Interviewer: The target is the NADH:ubiquinone oxidoreductase 24 kD subunit from the Terrabacteria group, possibly just one domain: MTKENLYLCMGSACHQLGVYEVLPQLQELITRYDLEDKIELKGSFCLETCSVGIVMKFKEKVFTKINPENIETKFQEEILPSILAVVQ

The starting design is an 88-residue minibinder: GPGLSSSERALKEMREFRRRLIEALEEAGVKNEEEREALEVNKKILRNGPGEVSYEDAYKFLKAIRYLKNVPSKRLRRIVRKKAYPNQ

Predicted structure:
């Protein structure tokens, strides 16, 4: 299985919105679900979407309004299904 | 000529700010490990160009920014004002 990149916005707007907390939370989630061989967490300074919330990108999908309070739910609802969808 | 896109403009502004911050830190001289880490990670990101950074470099960068924003030194604030914000 090819490893997929998960990008988290590193732009200055995201610094004020809690990205310092979100980044390690994402890495802990990857470890918790034993996905280190499938997902590579990276920062990006050039995401395509400007928004008022933290932005992350996975498999060409952009997720906005990310914060420390919703990131676990967002990962479980959006990232896990897309990486675990093997048979349909 | 044609103008830069919003993403390209944001990236250019971040590169200029980072360059000025590096110059300020080098002029002031680093006094602790947090300042040394801030200097080194910003230099590495600047040298690698626009785009993406590893998880480790992203974490170091965000940690450094949080340190500089939350525990500002009078020494650093004075020098950063002179170099990074010369019209202040």
């Amino acid at each position: 299985m090819t490893k997929e990149n998960l990008y988290l916005c590193m732009g200055s707007a995201c610094h004020q919105l809690g990205v310092y907390e979100v980044l390690p939370q994402l890495q802990e989630l990857i470890t918790r679900y034993d996905l280190e061989d499938k997902i590579e967490l990276k920062g990006s300074f050039c995401l395509e979407t400007c928004s008022v919330g933290i932005v992350m990108k996975f498999k060409e999908k952009v997720f906005t309004k990310i914060n420390p309070e919703n990131i676990e739910t967002k990962f479980q609802e959006e990232i896990l299904p897309s990486i675990l969808a093997v048979v349909q | 000529g044609p103008g830069l896109s919003s993403s390209e403009r944001a990236l250019k502004e971040m590169r200029e700010f980072r360059r000025r911050l590096i110059e300020a830190l080098e002029e002031a001289g680093v006094k602790n490990e947090e300042e040394r880490e801030a200097l080194e990670v910003n230099k590495k990101i600047l040298r690698n160009g626009p785009g993406e950074v590893s998880y480790e470099d992203a974490y170091k960068f965000l940690k450094a920014i949080r340190y500089l924003k939350n525990v500002p030194s009078k020494r650093l604030r004075r020098i950063v004002r002179k170099k990074a914000y010369p019209n202040q």

Where do they meet?

Designer: Binder residues 51–53 run alongside the target's strand at L41–S44 and reach its loop residue F45. The binder's third helix covers target M10, H15 and a helical patch including V19, Y20 and L23. All structures and outcomes here are computed, with no experiment behind them.

Interviewer: What's your best estimate: does Y59F with K69Q strengthen, weaken or preserve binding?

Designer: Strengthens, by this estimate, so this mutant becomes the running best. Binder F59 keeps the tyrosine's contact with target L23 and adds Y20, while Q69 only grazes target H15 and Q16. Better ring packing may help, but neither mutation is tested alone.

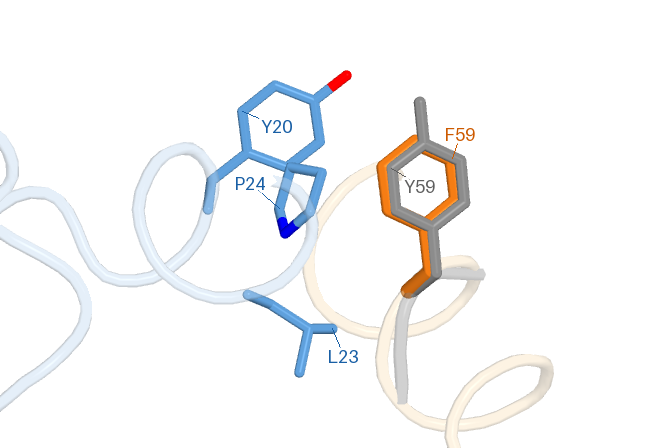
Y59F beside target Y20, L23 and P24, with the old side chain gray, the new one orange and target residues blue. Throughout, dashed lines are the polar contacts of just the one model drawn; the text counts only contacts that most of the models share.

Interviewer: What happens to binding with G51E and V53F?

Designer: It's predicted to weaken. Binder G51 hydrogen-bonds through its backbone to target S44 and F45; glutamate merely brushes them. F53 adds contact with target M10, but binder M14 and I45 lose packing. The tight backbone pairing may need glycine's flexibility.

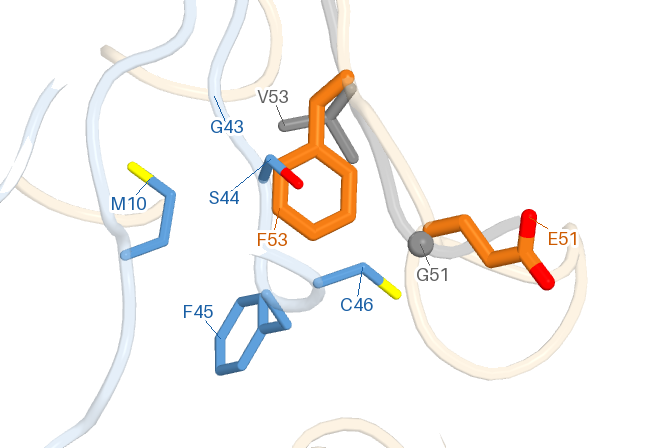
G51E and V53F near target M10, G43, S44 and F45.

Interviewer: Rate F17L with S54I: helps, hurts or neutral?

Designer: Hurts badly, in the prediction, leaving no reliable bound arrangement. In the running best, binder F17 rests on target H15 and S54 skims target L41. Those modest contacts don't explain so large a loss.

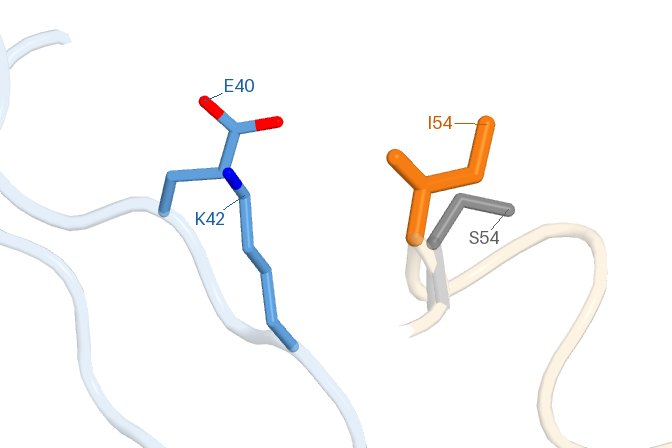
S54I near target E40 and K42.

Interviewer: Would you expect E34L with F59Y to strengthen, weaken or preserve binding?

Designer: Preserve it, by this estimate, and the running best stays. Binder position 34 has no lasting target contact either way. Y59 loses target Y20 but keeps L23, so either ring seems acceptable.

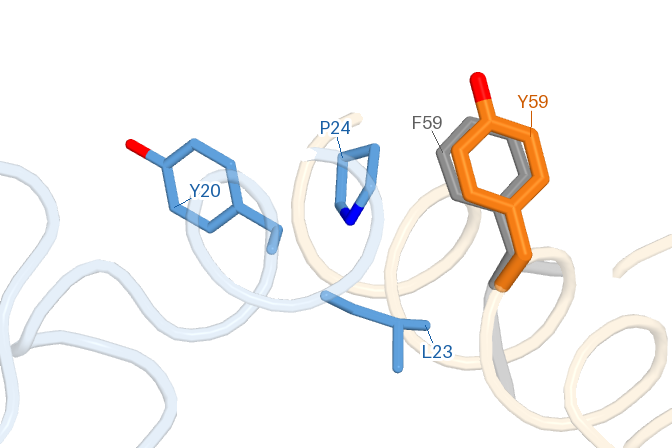
F59Y beside target Y20, L23 and P24.

Interviewer: And if we go with M14I and F59R?

Designer: Predicted binding gets weaker. Binder M14 lies against target G11, S12 and F45, whereas the shorter isoleucine reaches only S12. R59 keeps target L23 but loses Y20, and a charge probably suits that hydrophobic patch poorly.

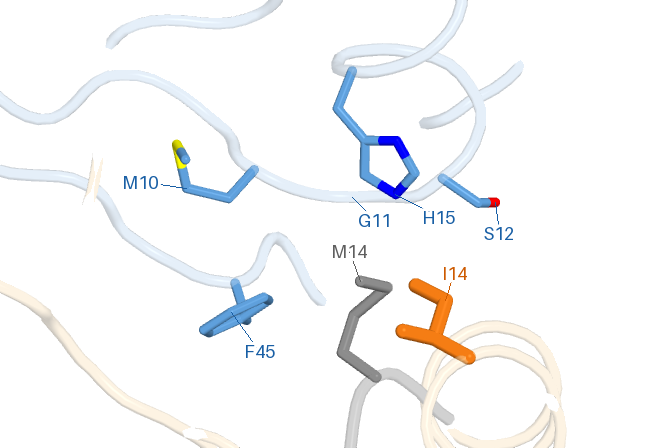
M14I near target G11, S12 and F45.

Interviewer: How do you rate S7N, K63F and I65Y?

Designer: They hurt greatly, as modelled; no convincing complex emerges. Binder S7 normally hydrogen-bonds to the backbone of target C46, while K63 and I65 touch target Y20 and H15. All the replacements are bulkier, so crowding is plausible, though the culprit is unclear.

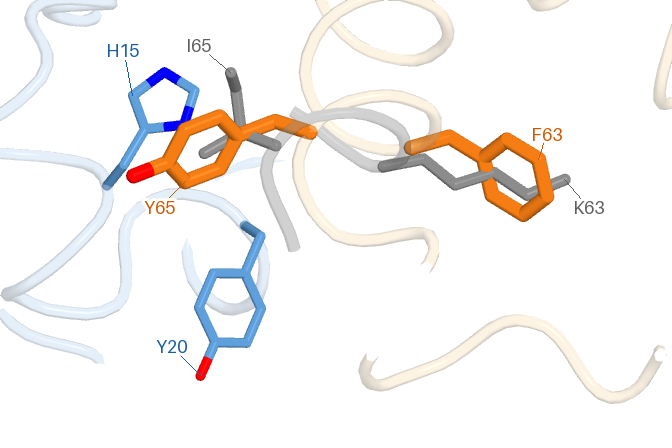
I65Y and K63F near target H15 and Y20.

Interviewer: What's your estimate for E52I with A84W?

Designer: Binding strengthens, by this estimate, giving a new running best. Binder position 52 trades a hydrogen bond to target Y7 and a salt bridge with K42 for packing against Y7, K42 and S44. Isoleucine suits strands and can cover the nonpolar stem of lysine. Where binder A84 made no stable contact, tryptophan covers target G11, S12 and H15, partly taking over from binder M14 and F17. Either mutation could be responsible.

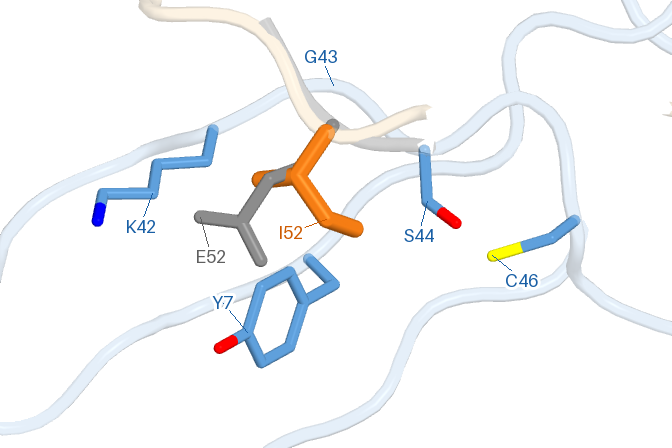
E52I beside target Y7, K42 and S44.

Interviewer: What happens with I52E, F59K and W84F?

Designer: Predicted binding gets much weaker. Binder E52 recovers its hydrogen bond and salt bridge, but K59 loses target Y20, and F84 no longer holds the target's G11–H15 loop. The restored polar contacts apparently can't replace the lost packing.

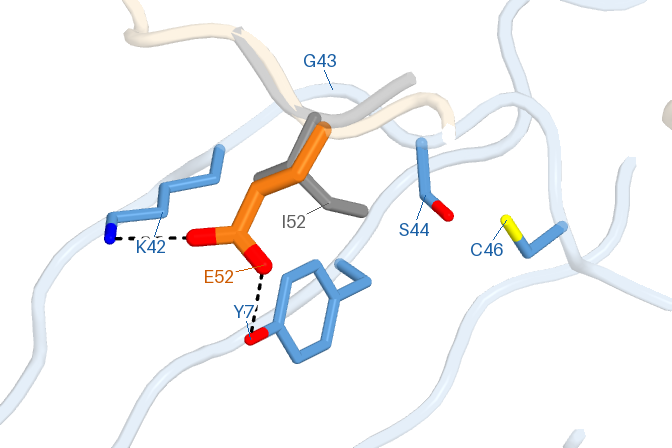
I52E beside target Y7, K42 and S44.

Interviewer: Y55V with L62V: helps, hurts or neutral?

Designer: Hurts severely, by prediction. Binder Y55 spans target L23, Q27 and L41, with a backbone hydrogen bond to L41; valine retains only the L41 packing. Shortening binder L62 loses target M10 and V19, leaving Y20. Valine seems too short to fill these spaces.

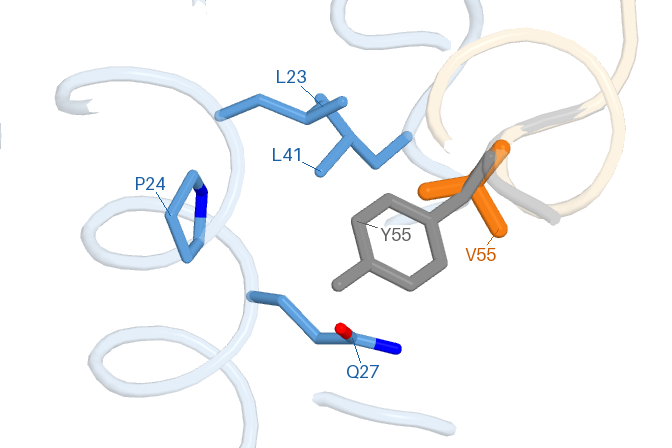
Y55V near target L23, P24, Q27 and L41.

Interviewer: Do R18L, F59Y and L76V strengthen, weaken or preserve binding?

Designer: Strengthen, by this estimate, and all are carried into the running best. Binder Y59 now hydrogen-bonds to target Y20 and packs against Y20, L23 and P24. L18 drops arginine's faint contact with target F45, and position 76 stays out of the interface. The earlier mutant with F59Y showed no gain, so the other mutations may matter indirectly.

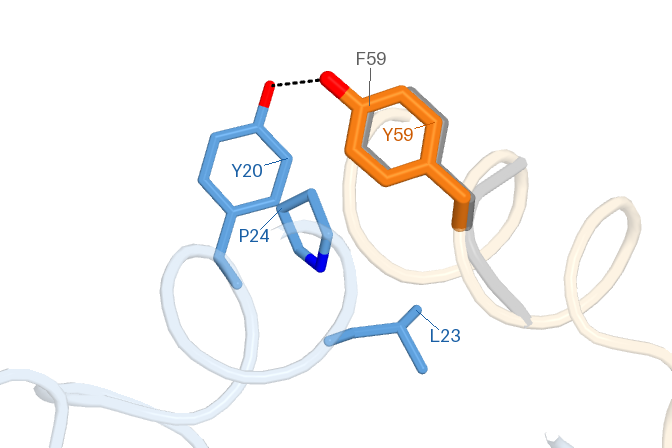
F59Y beside target Y20, L23 and P24.

Interviewer: What happens if we take G51N and Y55N?

Designer: Predicted binding falls sharply, with no dependable placement of the binder. Binder G51 and Y55 normally secure opposite ends of the pairing, at target F45 and L41. Asparagine probably lacks both glycine's freedom and tyrosine's broad surface.

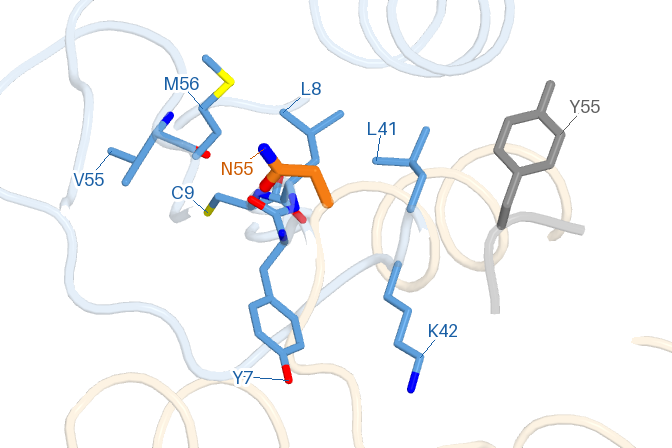
Y55N, overlaid on the earlier design's pose, near target Y7, L41 and K42.

Interviewer: Your rating for L11K with R66Q?

Designer: Hurts, according to the prediction. Binder L11 sits against target C46, which lysine only grazes, while Q66 keeps arginine's contact with target Y20. Binder S7 also loses its hydrogen bond and Y59 some packing, suggesting a wider shift.

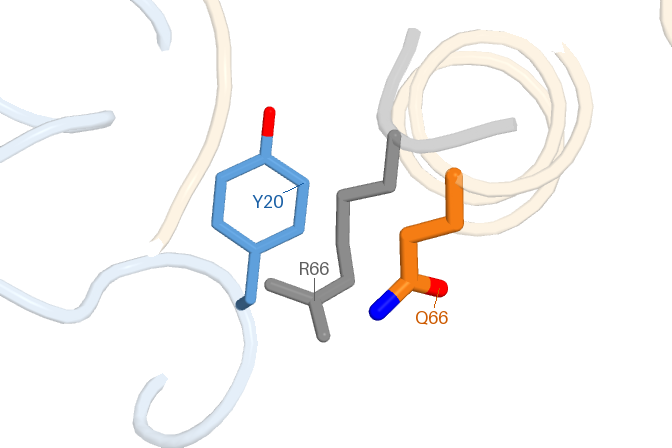
R66Q beside target Y20.

Interviewer: What would you estimate for A58W, L62Y and K83Q?

Designer: Binding weakens greatly, by this estimate. Binder A58 touches target M10 and L23; tryptophan also reaches L8, C9, V19, K42 and G43. Y62 gains a hydrogen bond to the target's M10 backbone but loses L23, and Q83 keeps the backbone bond to target S12. Binder I52 and V53 lose some strand packing, so the added contacts may reflect crowding.

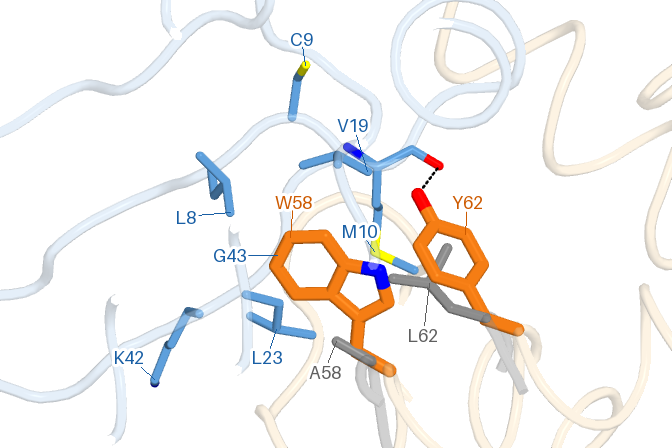
L62Y and A58W near target M10, V19, L23 and G43.

Interviewer: What happens with R20E, Y59F and W84Y?

Designer: Nothing really; predicted binding is roughly unchanged, so the running best stands. Binder position 20 remains off the interface. F59 keeps its packing without the hydrogen bond to target Y20, which suggests that bond is dispensable. Y84 still covers target S12 and H15, though it loses G11 and binder K83 releases S12.

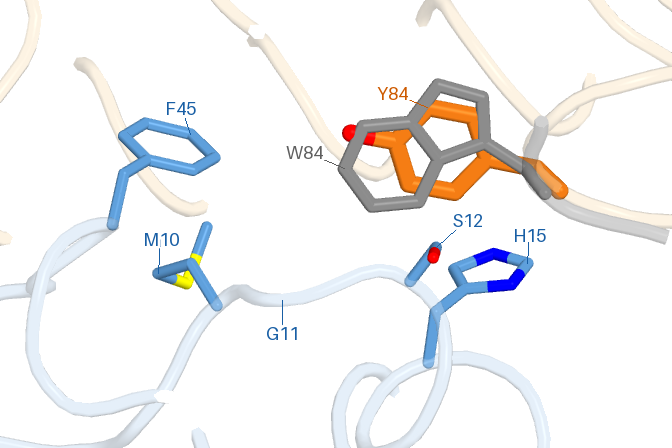
W84Y near target G11, S12 and H15.

Interviewer: Rate S7Q with A10V.

Designer: Hurts substantially, as computed. Binder Q7 loses serine's hydrogen bond to the target's C46 backbone, while V10, like alanine, scarcely meets target F45. Binder K83 and W84 also lose contacts around target S12. Serine's short reach may be what positions this end.

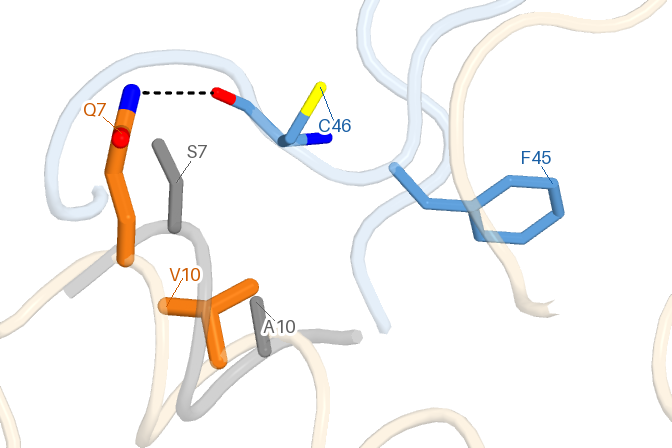
S7Q and A10V near target F45 and C46.

Interviewer: Do you expect V53S, A58F and K63H to strengthen, weaken or preserve binding?

Designer: Weaken it greatly, by this estimate, with no trustworthy binding geometry. Binder V53 normally packs against target G43 and F45, A58 against M10 and L23, and K63 just brushes Y20. Serine offers less nonpolar surface, and another ring at 58 may crowd the site.

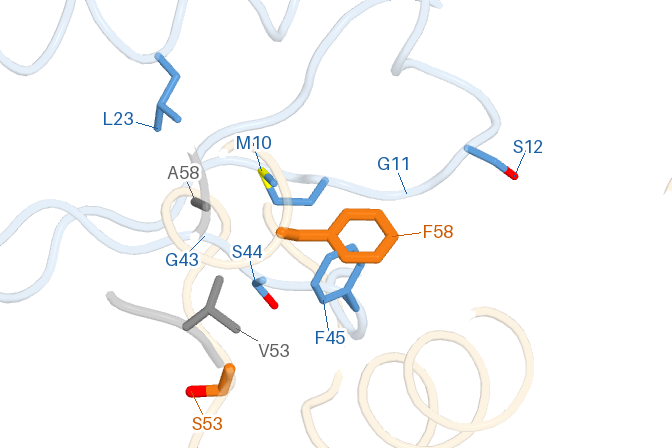
A58F and V53S, overlaid on the earlier design's pose, near target M10, L23, G43 and F45.

Interviewer: Which design comes out best overall?

Designer: The one carrying R18L, E52I, K69Q, L76V and A84W, with tyrosine restored at 59. It has a confidently modelled interface and far better predicted binding than the start: GPGLSSSERALKEMREFLRRLIEALEEAGVKNEEEREALEVNKKILRNGPGIVSYEDAYKFLKAIRYLQNVPSKRVRRIVRKKWYPNQ

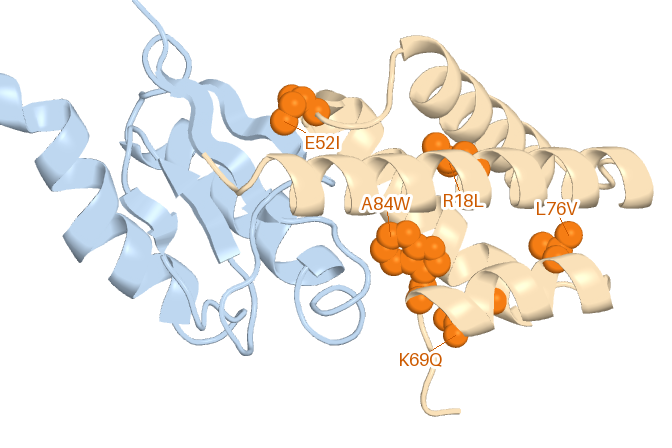
The whole final complex, with the target pale blue, the binder pale orange and side chains that differ from the start as orange spheres.

Interviewer: So what does this target want from a binder?

Designer: The predictions favor backbone pairing with target L41, G43 and F45, using binder G51, hydrophobic I52 and V53, and aromatic Y55. Over target M10 and the V19–P24 patch, they favor a small residue at binder 58, tyrosine or phenylalanine at 59, and leucine at 62. At the edges, they favor binder S7 and L11 against target C46, M14 against F45, and tryptophan or tyrosine at 84 against S12 and H15.

They disfavor replacing binder G51, lengthening S7, shrinking Y55 or L62, adding bulk at 58, and putting positive charge at 11 or 59. Because the mutations come in groups, each single-position preference remains an inference.